# Changing a minibinder against 4a-hydroxytetrahydrobiopterin dehydratase

The target is 4a-hydroxytetrahydrobiopterin dehydratase from Cellvibrionales.

Target sequence: MGEHELSFLQKQNCNSEYGGSECLSSKEMDNLLSKLKGWEIIIENNLCKLRCTFYCGNFSESMSLANEIAEISDDQNHHPSMMVEWGKVTVTWWTHELSGLHLNDFIMAAKCSLIATTSTRQ

Starting binder: MRIEIERRSRKYFSPRLKERLENDPEFRAAYDRVLSGEELLIVIPFAELEDGSVLVVILMVQLDENGEDVVKVFARERR

Predicted starting complex, target first:
Amino acid sequence: MGEHELSFLQKQNCNSEYGGSECLSSKEMDNLLSKLKGWEIIIENNLCKLRCTFYCGNFSESMSLANEIAEISDDQNHHPSMMVEWGKVTVTWWTHELSGLHLNDFIMAAKCSLIATTSTRQ
Amino acid sequence: MRIEIERRSRKYFSPRLKERLENDPEFRAAYDRVLSGEELLIVIPFAELEDGSVLVVILMVQLDENGEDVVKVFARERR
């Protein structure tokens, strides 16, 4: 078992086959959440969701971050709710088919965190 | 590490990727950092298109079907 916490999660691909129960245990959810700085589990519209806000310098930077998240969302065929404001992007993940949280949501959150900390843009 | 160009991105790359690797040391250095595993994701402006949008290249490390690392390369137009 040579995987490392966050980097292994970041590299995984989403799987949209939800056959059978794919529920994460409380322990699994706590472990995954502990690897995700700044993310929190919330209840919204009676659903468990995973949310983080990322801060930027202005509205154009917020839009750029949102577009990059959209690119990986399309690649992985799993999409968030996003709120783009001047200087921040709020990203919310959940799995409609399960009415809650799935490993895919944590995979995508990890990828979002990777994108948000990447500073090679000019 | 093996490279996989996303299908819908392929129209942007041949022969541009080869030319850029040969002629742009900064791009080459970023490319090599991802291939070595030093970085898991790089987002790089690659070209300006005739409508003024920017073609952005993303290199991202993912697992392949055998659980081994692959660099996925894709391009997207950005305003």

All structures and binding effects described here are computed, not measured.

## 1. L41E + L63D

Compared with the starting design, the L41E + L63D variant ranks lower for predicted binding. Binder L41 originally rests against target L114, I115 and T118. Binder L63 lies against target K11 and Q12, with backbone hydrogen bonds to K11 and N13. Replacing two hydrophobic side chains with acids plausibly costs packing, but the variant cannot be placed reliably on the target, so its contacts are unknown. The starting binder remains the working design.

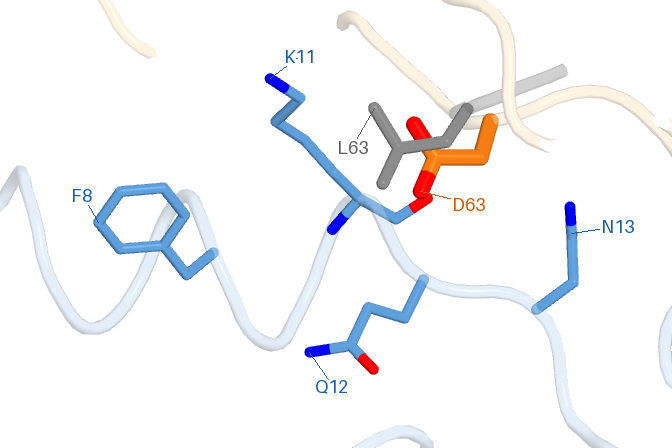
L63D beside target F8, K11, Q12 and N13, with the old side chain gray, the new one orange and target residues blue. The close-ups each come from a single predicted structure, whose polar contacts are dashed; only those that persist from model to model count as bonds in the text.

## 2. I58R

Relative to the working design, I58R is predicted to strongly favor complex formation. On the binder's third strand, I58 only grazes target E71, whereas the longer, positively charged arginine forms a salt bridge with target E68. The likely lesson is that this acidic stretch of helix suits a side chain able to reach it with a polar group. I58R is carried forward.

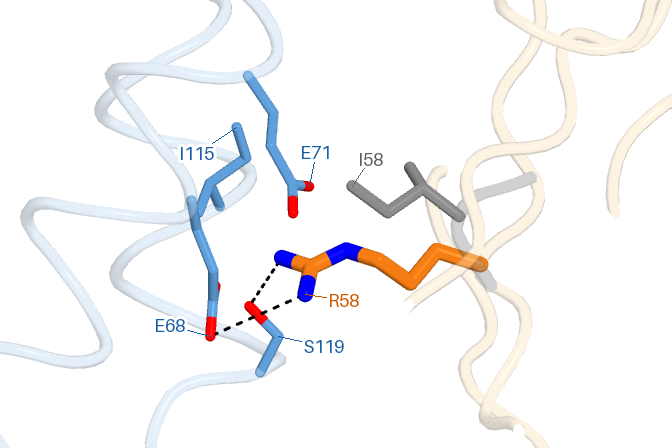
I58R with target E68, E71, I115 and S119.

## 3. L41E + D69I

L41E + D69I sharply lowers predicted affinity. The changes remove the binder leucine that contacts target L114 and I115, and the aspartate that pairs with target K11. Giving up hydrophobic packing and a salt bridge together could explain the drop, though there is no trustworthy model of the new complex to check. Neither change is kept.

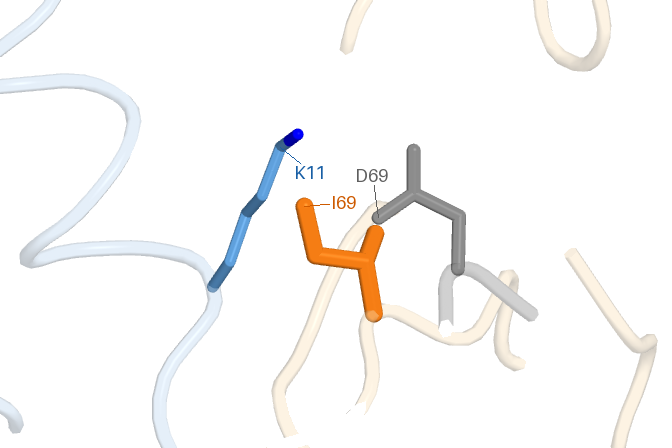
D69I near target K11, with the variant laid onto the earlier design's pose.

## 4. E6G + R7K

E6G + R7K makes for a better binder in the predictions. Binder E6, in a loop, holds a negative charge close to target D75, and glycine removes that charge. In the first helix, binder R7 has no stable partner, while K7 lies against D75 and makes a backbone hydrogen bond to it. Nearby, binder R8 gains packing against target A70 and E71, and binder S9 gains a hydrogen bond to E71. Reduced repulsion and a better-seated helix may both contribute, and the two changes are carried forward together.

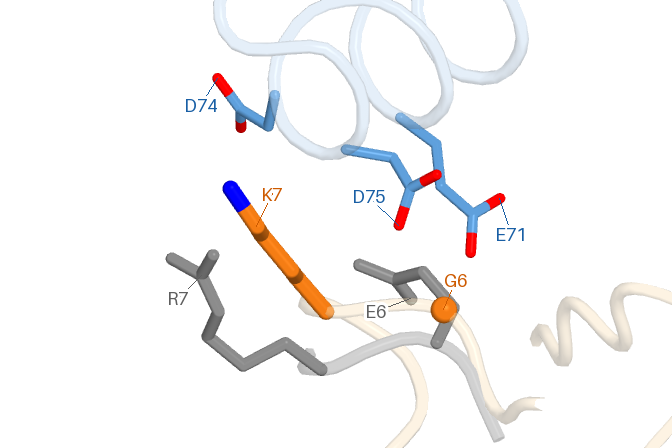
E6G + R7K with target E71, D74 and D75.

## 5. L41E + Q62F

Benchmarked against the working design, L41E + Q62F ranks about equally for predicted binding. Binder E41 loses the leucine's contact with target I115, but still touches L114 and T118 and adds a hydrogen bond to T118. Binder F62 trades hydrogen bonds to target Q10 and K111 for packing against K111.

Elsewhere, binder R58 and M60 pick up target I115 and binder K72 meets target D75, while R58 loses a salt bridge to target E71. These gains and losses may cancel, so L41E seems tolerable in this combination. The working design is unchanged.

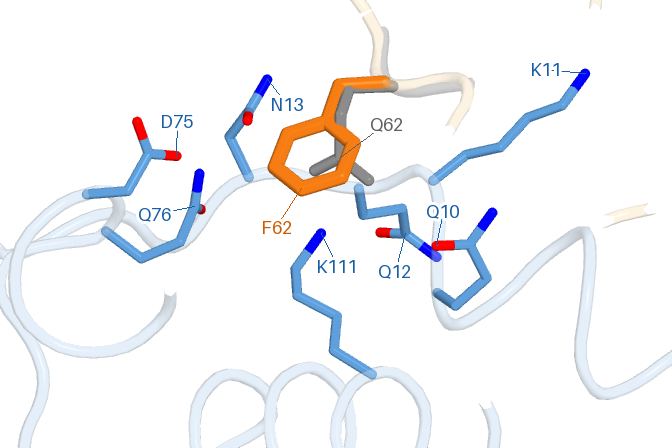
Q62F with target residues including Q10, K11, Q76 and K111.

## 6. R58Y + D69Y

In the model, R58Y + D69Y disfavors complex formation. Binder R58 forms salt bridges with target E68 and E71, where Y58 offers a hydrogen bond to E68. On the fourth strand, binder Y69 leans against target K11 but cannot pair with its charge as aspartate does. Lost charge pairing is a possible cause, although this variant cannot show which position matters. Both changes are set aside.

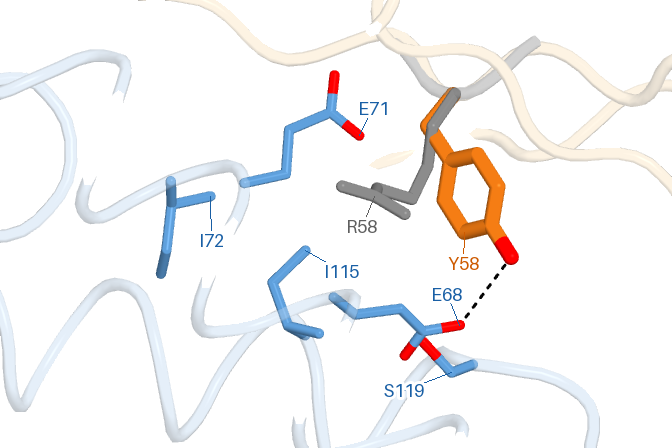
R58Y with target E68, E71, I72, I115 and S119.

## 7. R58A + Q62R

R58A + Q62R greatly reduces computed affinity. The short alanine keeps none of the arginine's contacts with target E68 and E71. Binder R62 forms a salt bridge with target D75 in place of the glutamine's hydrogen bonds to target Q10 and K111. The whole binder also shifts, bringing its E4 near the like charge of D75 and taking its F74 off that residue. One new salt bridge apparently cannot repay these losses, and the variant is dropped.

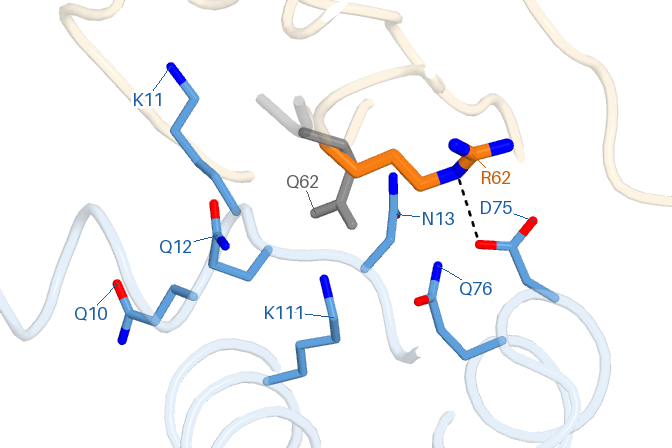
Q62R with target residues including Q10, D75, Q76 and K111.

## 8. L40Y + L63Y

L40Y + L63Y makes for a binder of about the same predicted strength. Binder Y40, in a loop, retains contact with target S7 and L114 and adds K11. Binder Y63 preserves the backbone hydrogen bonds to target K11 and N13 and extends its packing to F8 and Q12. However, binder V61 loses its backbone hydrogen bond to target Q10, which may offset the extra packing. The working design keeps both leucines.

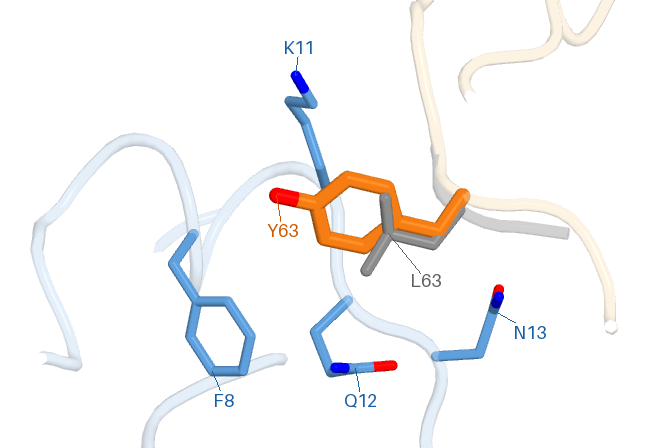
L63Y with target F8, K11, Q12 and N13.

## 9. R58K + L63A

Set against the working design, R58K + L63A ranks lower for modelled binding. Binder K58 keeps the salt bridge to target E68 and adds a hydrogen bond to S119, but loses the bridge to E71 and the packing against E68. Binder A63 retains its backbone hydrogen bonds while giving up the leucine's packing against target K11. Either loss could be responsible, and neither change is retained.

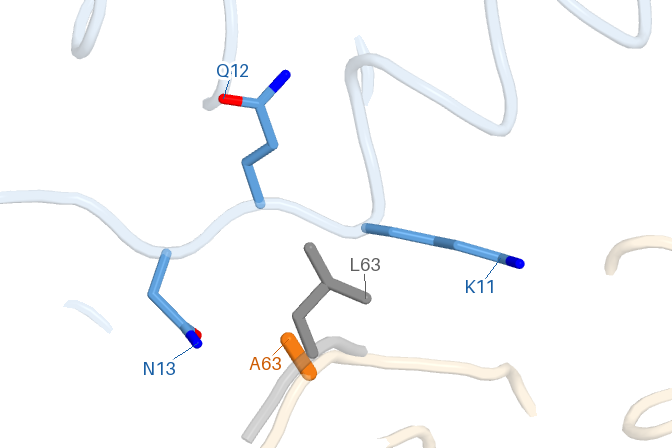
L63A with target K11, Q12 and N13.

## 10. S9K

S9K is expected to disfavor complex formation relative to the working design. Binder S9 hydrogen-bonds to target E71. Lysine might seem a natural partner for that glutamate, yet it finds no lasting contact, and binder R8 also comes away from target A70. The fit of the small hydroxyl side chain probably matters more here than an opposite charge. Serine stays.

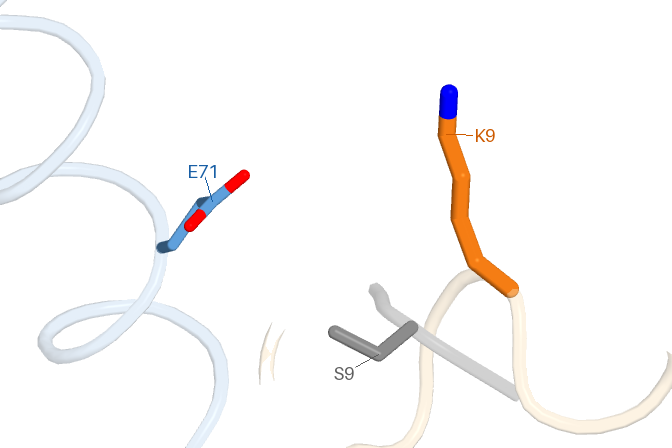
S9K beside target E71.

## 11. R8E + L40I

R8E + L40I cuts predicted affinity steeply. Binder R8 lies against target A70 and E71 and forms a salt bridge with D74. E8 touches only D74, setting acid against acid. Binder I40 holds on to target L114 but loses S7. The charge reversal is the more obvious chemical suspect, although its effect is not separated from that of L40I. The working design stands.

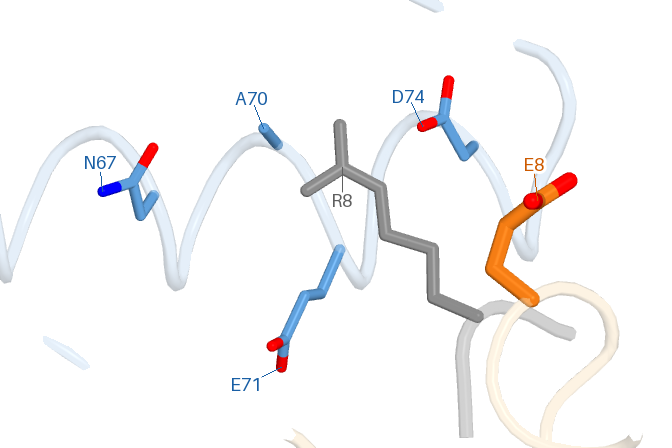
R8E with target N67, A70, E71 and D74.

## 12. L40E

L40E makes for a worse predicted binder. The glutamate still touches target L114 but loses the leucine's contact with target S7, and the backbone hydrogen bond between binder V61 and target Q10 disappears. A charged group is probably a poor substitute for leucine beside the hydrophobic L114. The change is not kept.

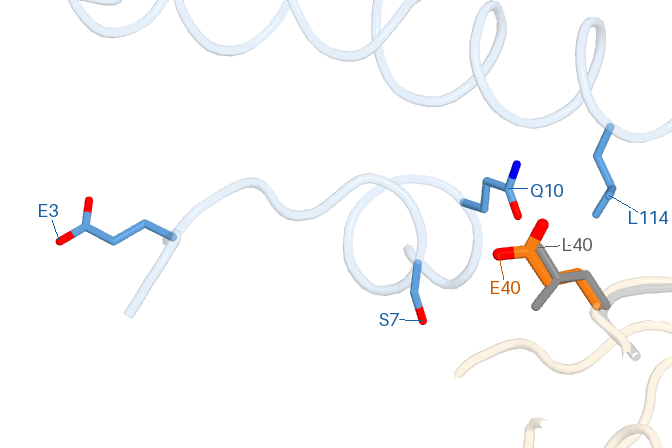
L40E with target E3, S7, Q10 and L114.

## 13. R58Y + V61L

Compared with the working design, R58Y + V61L ranks higher for predicted binding. Binder Y58 gives up the salt bridges to target E68 and E71, but lies against E68 and hydrogen-bonds to it. Binder L61, like the valine, contacts target K11 and makes a backbone hydrogen bond to Q10. Binder M60 gains packing against target L114, as does binder R76 against E68.

R58Y also appears in variant 6, which ranks lower against the same working design, so the accompanying change matters. The larger leucine may seat the strand better, though its own contacts do not explain the gain. Both changes are carried forward.

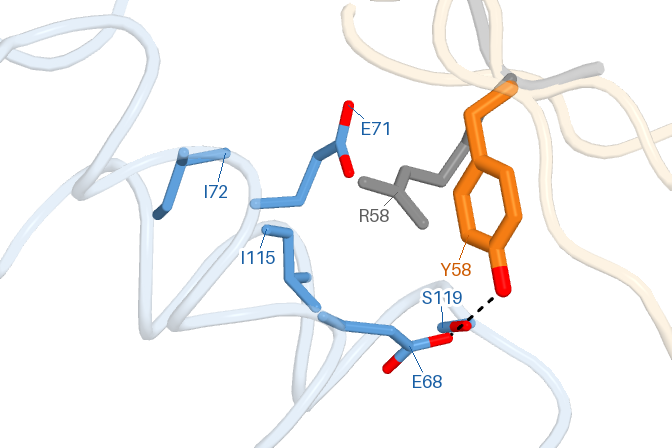
R58Y among target E68, E71, I72, I115 and S119.

## 14. S9Y

Relative to the new working design, S9Y is predicted to disfavor complex formation. Tyrosine rests against target E71 without reproducing the serine's hydrogen bond. Binder K7 gains packing against target D75, and binder Q62 bonds to the backbone of target Q10, but these apparently do not compensate. As with S9K, a longer side chain seems unable to put its polar group where serine does. S9 is retained.

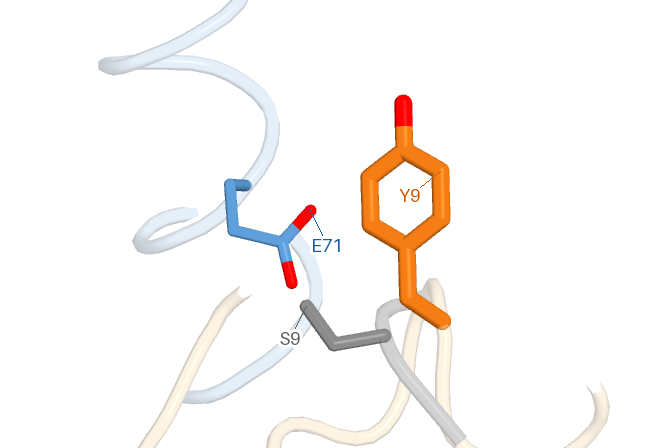
S9Y beside target E71.

## 15. S9R + R78G

S9R + R78G lowers computed affinity by a wide margin. Binder S9 hydrogen-bonds to target E71, and binder R78, on the fourth strand, to the backbone of target T120. Neither replacement keeps a stable contact. The result agrees with the other changes at position 9, but the share due to R78G is unknown. Neither is adopted.

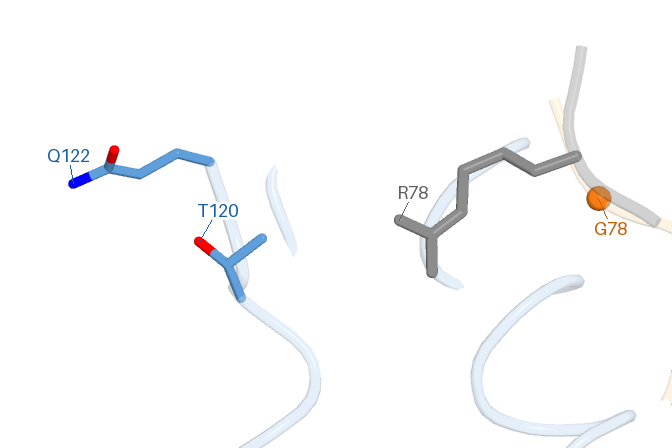
R78G with target T120 and Q122.

## 16. L40Y + L41E

L40Y + L41E makes for a much worse binder in the predictions. Binder E41 leaves the patch formed by target L114, I115 and T118. Binder Y40 takes over that patch and hydrogen-bonds to target E68, abandoning the leucine's contact with S7. The rearrangement suggests that covering the patch with a neighbor does not replace having both positions engaged. The working design is kept.

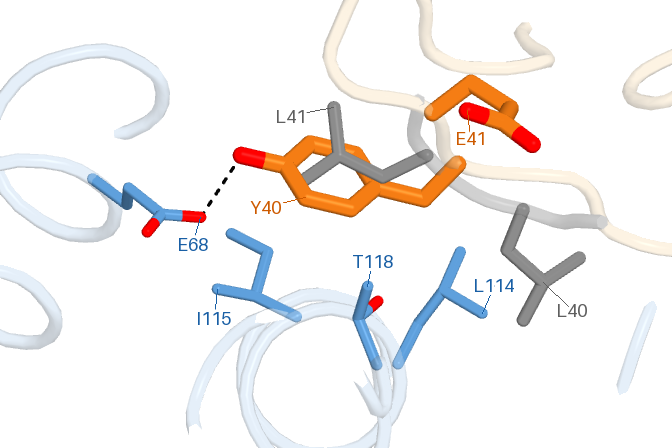
L40Y + L41E with target E68, L114, I115 and T118, the old binder laid onto the new pose.

## The resulting design

The best design overall is variant 13, which differs from the start by E6G + R7K + I58Y + V61L. It ranks far above the start for predicted binding, and its interface is modelled with confidence.

Final sequence: MRIEIGKRSRKYFSPRLKERLENDPEFRAAYDRVLSGEELLIVIPFAELEDGSVLVVYLMLQLDENGEDVVKVFARERR

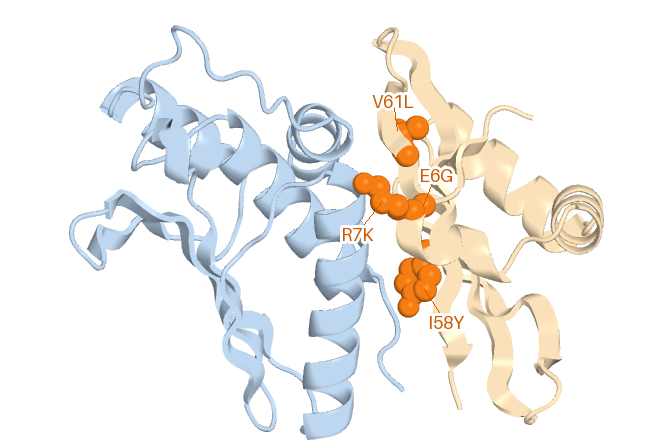
The whole final complex, with the target pale blue, the binder pale orange and side chains that differ from the start as orange spheres.

## What this target wants from a binder

Along the target's acidic helix, the predictions favor well-placed positive charges and hydrogen-bond donors. Binder R8 pairs with target D74, binder K72 with target D75, and binder S9 with target E71. Binder position 58 suits a long side chain that bonds to target E68: arginine, or tyrosine when accompanied by L61. Binder F74 and R76 also lie against this helix, though no variant changes them. The binder pair G6 and K7 is preferred to E6 and R7.

Around target L114 and I115, the predictions favor hydrophobic side chains, supplied by binder L40, L41 and M60. At target Q10 to N13, binder L61 and L63 combine backbone hydrogen bonds with packing, while binder D69 pairs with K11. Nearby, binder Q62 hydrogen-bonds to target K111. Tyrosines at binder positions 40 and 63 are tolerated together but bring no predicted gain.

The predictions argue against acids facing target D74 or D75, large side chains at binder position 9, and glutamate at position 40. Glutamate at binder position 41 is risky, holding level only alongside Q62F. Trimming binder positions 58, 63 or 78 to alanine or glycine also looks unfavorable, although that evidence comes only from paired changes.